The target is sporulation protein YabP from Candidatus Fimimonas, or possibly one domain of it.

Target sequence: MTQHSLSVQNNILTVNGVEKVVEICDREAQLKLAQNTLYVKGTGLNVVKLDREQGVVQMETKSLQSLTYRQNSLGVKGFFR

Starting nanobody, numbered sequentially along the chain: QVQLQESGGGLVQPGGSLRLSCTASESISRLQEMGWYRQISGKERELVARIRRAGGRTDYSDSVKGRFTITRDNTKNTVYLQMNSLKRGDTAVYYCNAKKVIDLDFEDIWGQGTQVTVSS

Modelled complex:
């Protein structure tokens, strides 16, 4: 089971457990995970490595402003409210 | 899908200048890289210049370094190739290229090309 993790080193953000890149621009990335979507906000975001087999997305950043997890939109969401 | 439209090609004398434009159908802030390739008649398509989205890092082929400049205007969704000191050997069809992240892959997108002819 490939678990989600992330690390930041030398202005490189590396994210494991990614199912797909939903959106990527210079200010935002949306990375779909198994249960959540990771929203990356910053400046100068640029993908430098993709690995489909391991679910790895590696990106450069000029600045990293926020990392936010949001639940995927499912009917279960309404159940817990 | 993303579409690329080139313009600015034409006929020019040796030593002259041209500026090529490539406009994308969606925001170029979502494209990881844009660039220009050319195909000289009878040869394979070759890199001329490219610009990465982040940091504006550029690469040039040795044959154009110092003469050509690639720039990007995010507000116009356009990448430019300023071609100075043109030589007859620069005669080619110039193609715009973009690389986009789709799921977990890079996808190449190509324009239709614009002819540049350098002749006296």

Nothing here is measured: every structure and outcome is a computed prediction.

How is binding likely to change with methionine in place of Ser29, aspartate in place of Val101 and valine in place of Asp105?

Result: It likely suffers badly, and the candidate cannot be placed reliably. In the starting design, CDR3's Val101 rests against target Val21, Val47 and Leu50, while Asp105 forms a salt bridge with target Arg52. Putting a charge on that hydrophobic patch and removing the bridge could both hurt.

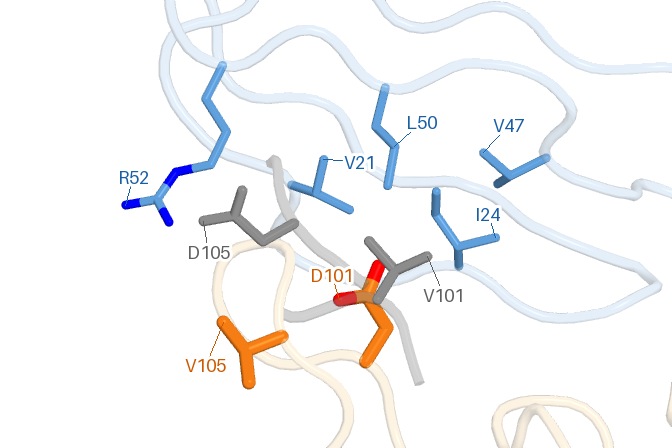
Aspartate in place of Val101 and valine in place of Asp105 near target Val21, Val47, Leu50 and Arg52, with old side chains gray, new ones orange and the target blue. In every panel, a dashed line is a polar contact in that particular model; some don't hold up in repeat predictions, and the text doesn't count them.

What happens when the binder carries serine in place of Arg30, leucine in place of Arg52 and leucine in place of Ala54?

Result: Binding probably deteriorates. CDR1 loses the salt bridge from Arg30 to target Glu23, and CDR2's position 52 loses a faint contact with target Asn46. Leu54 keeps alanine's contacts with target Gly44 and Asn46 and adds Glu60, Thr61 and Lys62, apparently without making up the loss.

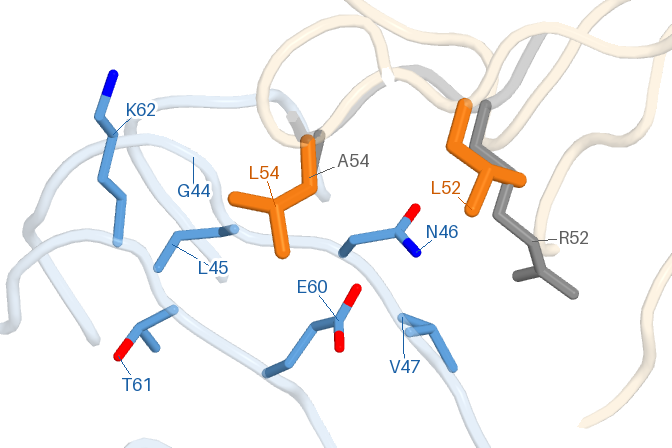
Leucines in place of Ala54 and Arg52, with target Gly44, Asn46 and Glu60.

Would you expect serine in place of Gln32 and glutamate in place of Leu104 to help engagement?

Result: No, they should hinder it severely, and no dependable pose emerges. Gln32 hydrogen-bonds to the backbone of target Val47, which serine may be too short to reach. Leu104 lies against target Val18, Glu19, Lys20 and Arg52, where glutamate would offer less nonpolar surface.

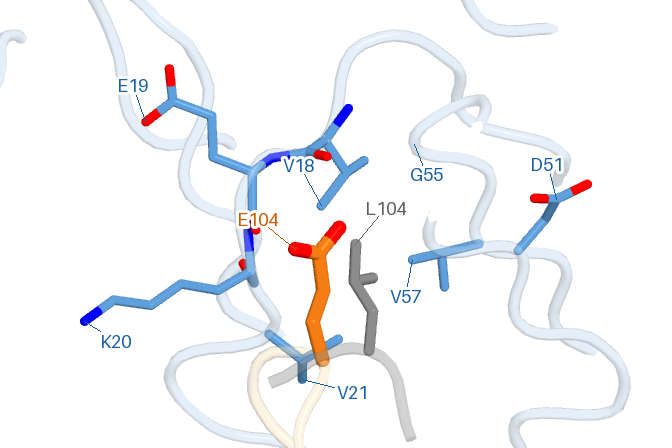
Glutamate in place of Leu104, overlaid on the earlier pose beside target Val18, Glu19 and Lys20.

Briefly: tryptophan in place of Leu104, asparagine in place of Asp105 and tyrosine in place of Phe106?

Result: They are predicted to impair binding greatly, leaving the pose uncertain. Tryptophan may crowd leucine's site, asparagine lacks the charge to pair with target Arg52, and tyrosine adds a hydroxyl to a ring that sits on target Val47 and Leu50.

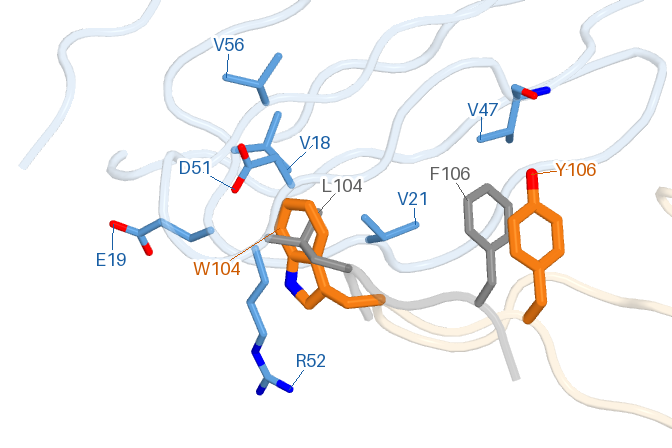
Tryptophan in place of Leu104 and tyrosine in place of Phe106, with target Val18, Glu19, Val47 and Arg52.

Is methionine in place of Val101 likely to improve, impair or maintain binding?

Result: It likely impairs it severely, with no trustworthy placement. This lone substitution suggests that hydrophobicity is not enough: the patch of target Val21, Val47 and Leu50 seems to need valine's compact shape too.

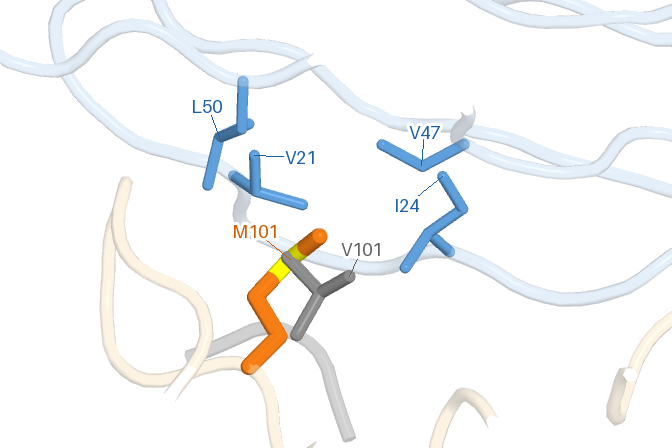
Methionine in place of Val101, with target Val21, Ile24, Val47 and Leu50.

What happens with asparagine in place of Arg52, histidine in place of Arg57 and lysine in place of Leu104?

Result: Binding probably deteriorates sharply, and the pose is unresolved. Histidine is a poor substitute in Arg57's salt bridge to target Glu60, and lysine would bring positive charge near target Lys20 and Arg52. The individual effects cannot be separated.

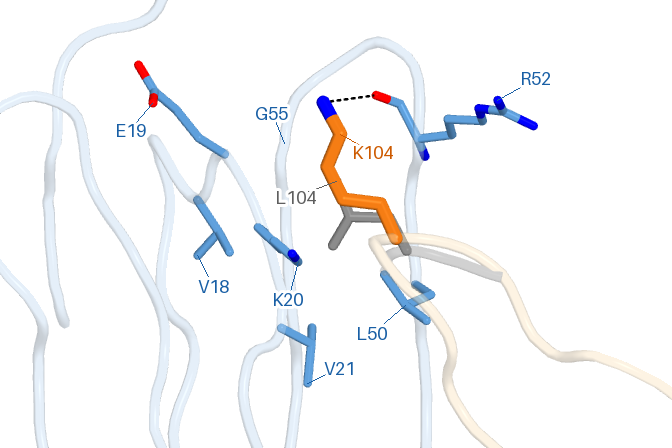
Lysine in place of Leu104, with target Val18, Glu19, Lys20 and Arg52.

Should threonine in place of Ser29 and isoleucine in place of Lys99 help engagement?

Result: Yes, they should, and this candidate becomes the working design. Ser29 only grazes target Cys25 and Asp26, whereas Thr29 nestles against Asp26 and forms a backbone-to-backbone hydrogen bond with it. Position 99 has no lasting target contact either way, though it could contribute indirectly.

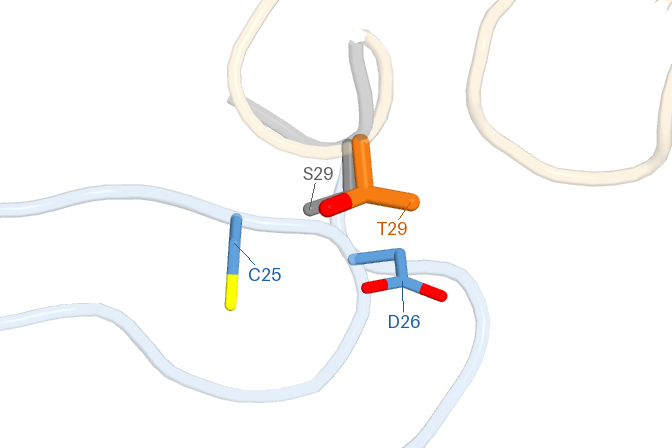
Threonine in place of Ser29, with target Cys25 and Asp26.

Briefly: tryptophan in place of Thr29, glutamine in place of Asp103 and methionine in place of Phe106?

Result: Predicted binding falls steeply. Trp29 still touches target Asp26 but loses the backbone bond, and binder Arg53 loses its bond to the backbone of target Cys25. Gln103 keeps aspartate's backbone bond to target Val21 but leaves Lys20, while Met106 retains phenylalanine's partners. The lost contacts may add up.

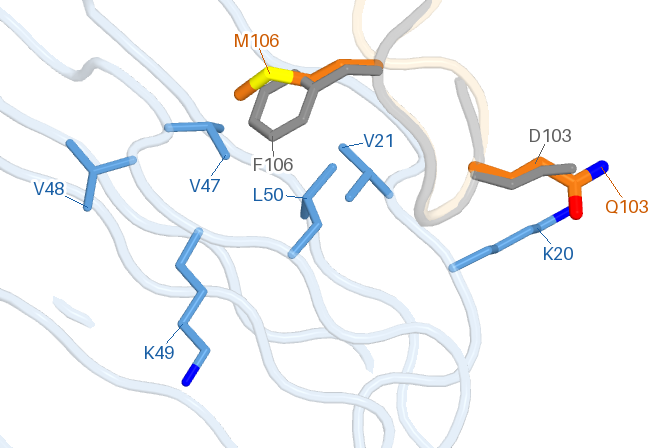
Methionine in place of Phe106 and glutamine in place of Asp103, with target Lys20, Val21, Val47 and Leu50.

What is the likely effect of glutamate in place of Arg57, leucine in place of Val101 and arginine in place of Asp103?

Result: Binding is likely much weaker, and the binder has no convincing position. The charge reversals would set Glu57 against target Glu60 and Arg103 against target Lys20. Leucine, like methionine, may be too long for valine's site.

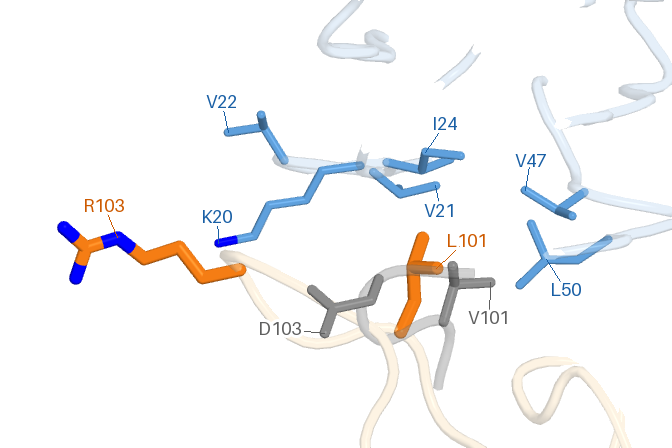
Leucine in place of Val101 and arginine in place of Asp103, with target Lys20, Val21, Val47 and Leu50.

What happens with serine in place of Thr29 and threonine in place of Val101?

Result: Binding probably deteriorates greatly, with no reliable pose. The starting design tolerates Ser29, so suspicion falls mainly on Thr101, which keeps valine's shape but brings a hydroxyl to the target's hydrophobic patch.

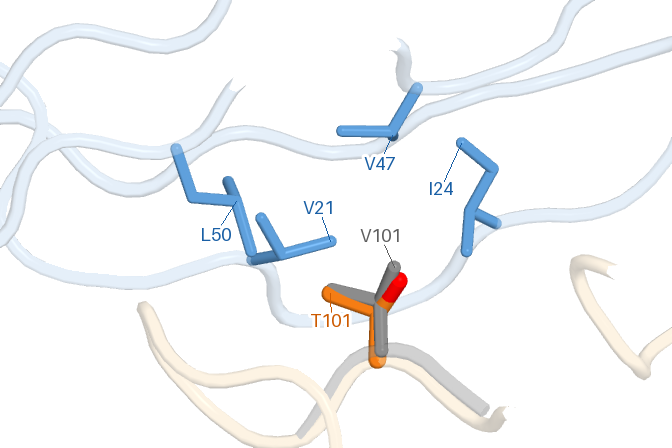
Threonine in place of Val101, with target Val21, Ile24, Val47 and Leu50.

Would you expect valine in place of Ile102 to help?

Result: No, predicted engagement seems unaffected, and Ile102 stays. Neither side chain makes lasting contact with the target, so trimming a carbon plausibly matters little.

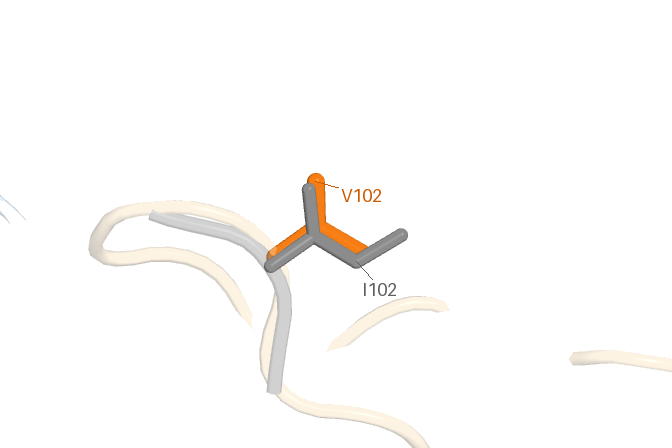
Valine in place of Ile102, with no target residue near enough to draw.

Briefly: lysine in place of Arg57?

Result: Little effect is predicted, and Arg57 stays. Lysine does not maintain the salt bridge with target Glu60, which suggests that this particular bridge is dispensable.

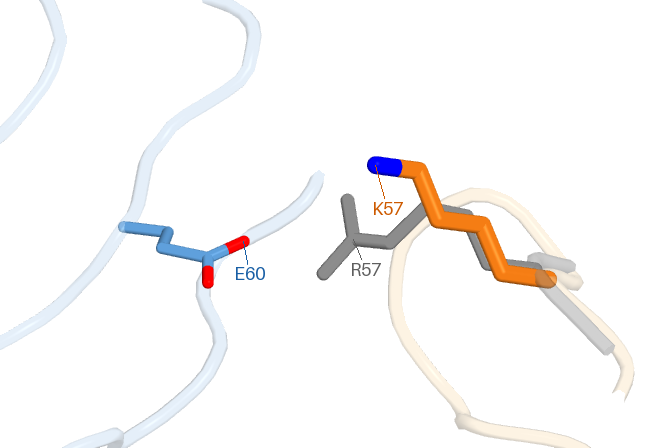
Lysine in place of Arg57, with target Glu60.

How is binding likely to respond to serine in place of Arg30, serine in place of Ala54 and tyrosine in place of Asp105?

Result: It likely drops heavily, and the candidate cannot be positioned with confidence. The charges that pair with target Glu23 and Arg52 vanish together, which may matter more than the small change beside target Gly44 and Asn46.

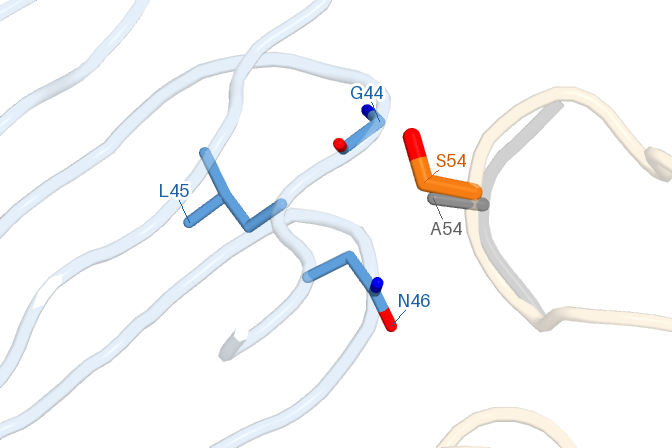
Serine in place of Ala54, overlaid on the earlier pose beside target Gly44, Leu45 and Asn46.

What happens with arginine in place of Gln32, glutamate in place of Arg53 and tyrosine in place of Phe106?

Result: Binding probably deteriorates badly, and the pose is doubtful. Arg53 hydrogen-bonds to the backbones of target Cys25 and Leu45 and lies against Asp26, which could repel glutamate. The bulkier Arg32 or the hydroxyl of Tyr106 may also fit poorly near target Val47.

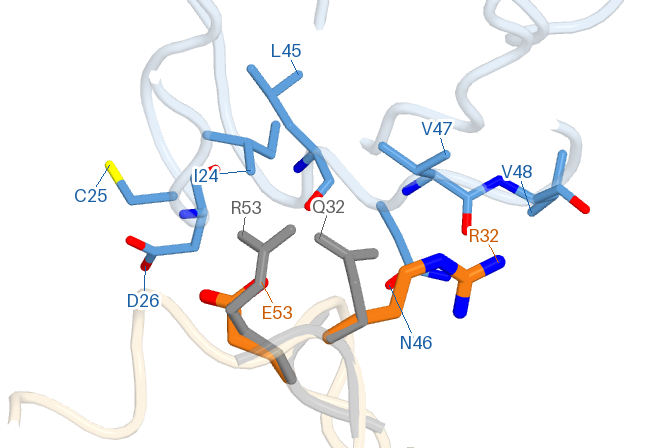
Arginine in place of Gln32 and glutamate in place of Arg53, overlaid on the earlier pose beside target Cys25, Asp26, Leu45 and Val47.

Should glutamine in place of Arg30, lysine in place of Gln32 and isoleucine in place of Arg53 help engagement?

Result: Yes, they should, and all three enter the working design. Lys32 keeps the bond to target Val47's backbone and adds one to Asn46, which binder Arg52 now also leans on. Yet Gln30 gives up the bridge to target Glu23, Ile53 makes no lasting target contact, and Thr29 no longer packs against target Asp26. The gains at Asn46 may contribute, but the contacts explain this result only partly.

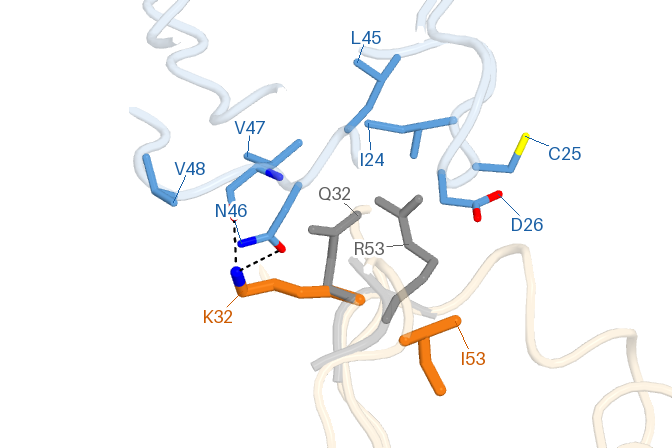
Lysine in place of Gln32 and isoleucine in place of Arg53, with target Cys25, Asp26, Asn46 and Val47.

Briefly: arginine in place of Gln30?

Result: It improves predicted binding and is carried forward. Glutamine only brushes target Ile24 and Cys25, while arginine restores the salt bridge with Glu23. The previous candidate therefore seems to have gained despite losing that bridge.

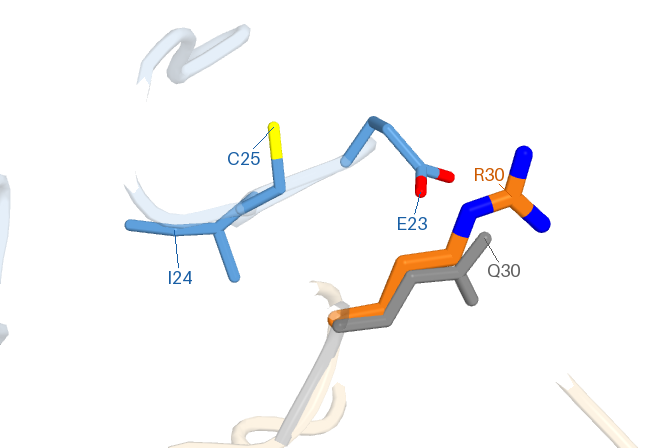
Arginine in place of Gln30, with target Glu23, Ile24 and Cys25.

What is the likely effect of glycine in place of Asp103 and tryptophan in place of Phe106?

Result: They likely impair binding. Gly103 keeps the backbone bond to target Val21 but loses contact with Lys20. Trp106 reaches target Val48 and Lys49 as well as Val47 and Leu50, but this may not offset the missing charge and a more flexible loop.

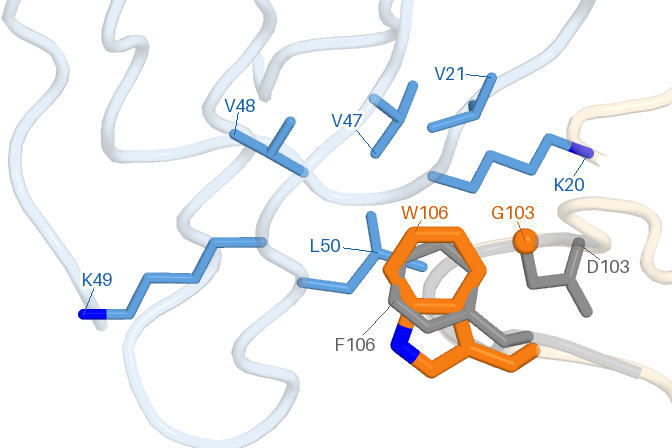
Tryptophan in place of Phe106 and glycine in place of Asp103, with target Lys20, Val21 and Val47 through Leu50.

What happens with tyrosine in place of Asp103?

Result: Binding probably deteriorates. Tyrosine keeps both the contact with target Lys20 and the backbone bond to Val21, so contacts do not explain the decline. Aspartate's negative charge may simply suit the neighboring lysine better.

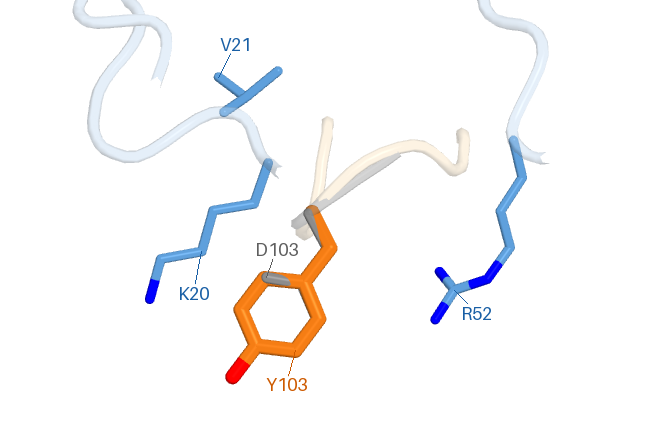
Tyrosine in place of Asp103, with target Lys20, Val21 and Arg52.

Would you expect glutamine in place of Lys32, asparagine in place of Ile53 and valine in place of Ile102 to help?

Result: No, they should hinder engagement. Gln32 keeps the bond to target Val47 but loses the one to Asn46. Asn53 only skims target Cys25 and Asp26, although Phe106 gains contact with target Val48 and Lys49. Since Val102 made little difference earlier, positions 32 and 53 are the likelier causes.

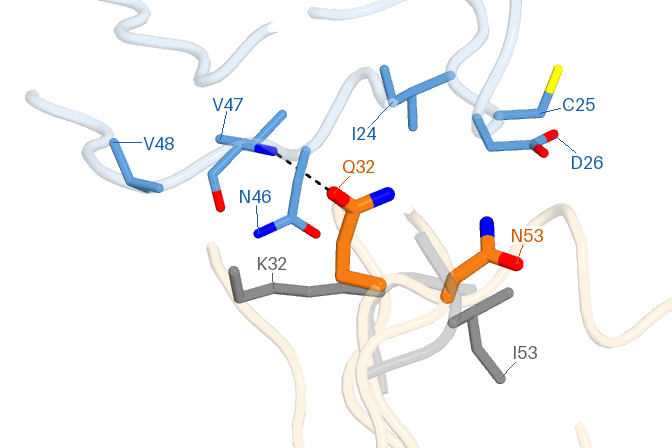
Glutamine in place of Lys32 and asparagine in place of Ile53, with target Cys25, Asp26, Asn46 and Val47.

The best design overall has threonine in place of Ser29, lysine in place of Gln32, isoleucine in place of Arg53 and isoleucine in place of Lys99. It is predicted to bind far better than the start, with moderate confidence in the modelled interface, where binder Arg52 now makes the salt bridge to target Glu60.

Final sequence: QVQLQESGGGLVQPGGSLRLSCTASESITRLKEMGWYRQISGKERELVARIRIAGGRTDYSDSVKGRFTITRDNTKNTVYLQMNSLKRGDTAVYYCNAIKVIDLDFEDIWGQGTQVTVSS

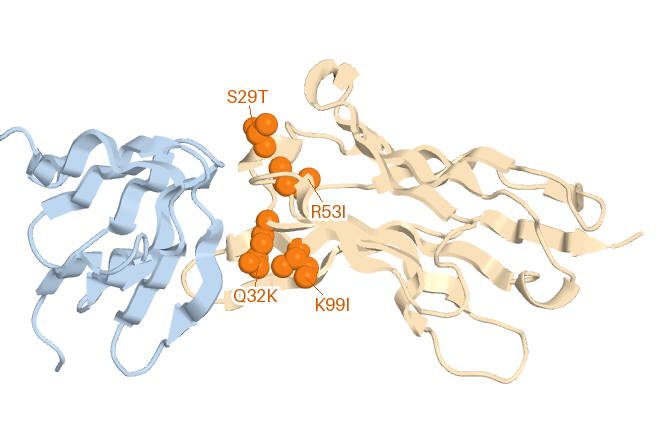
The final complex, with the target pale blue, the binder pale orange and side chains that differ from the start as orange spheres.

The predictions favor a binder that meets target Val21, Val47 and Leu50 with a compact, nonpolar Val101, supported by Phe106 and by Leu104 alongside. They favor complementary charges around this patch: Arg30 for target Glu23, Asp103 beside target Lys20 and Asp105 for target Arg52. They also favor Thr29 at target Asp26 and Lys32 bonding to target Asn46 and Val47. Those two arrive together with Ile53 and Ile99, whose separate contributions are unknown. Positions 57 and 102 tolerate conservative substitutions.

The predictions argue against longer or polar side chains at 101, loss of the charge at 30 or 103, and, on the evidence of combined substitutions only, changes at 104 through 106. Larger side chains that merely touch more of the target bring no predicted gain in these candidates.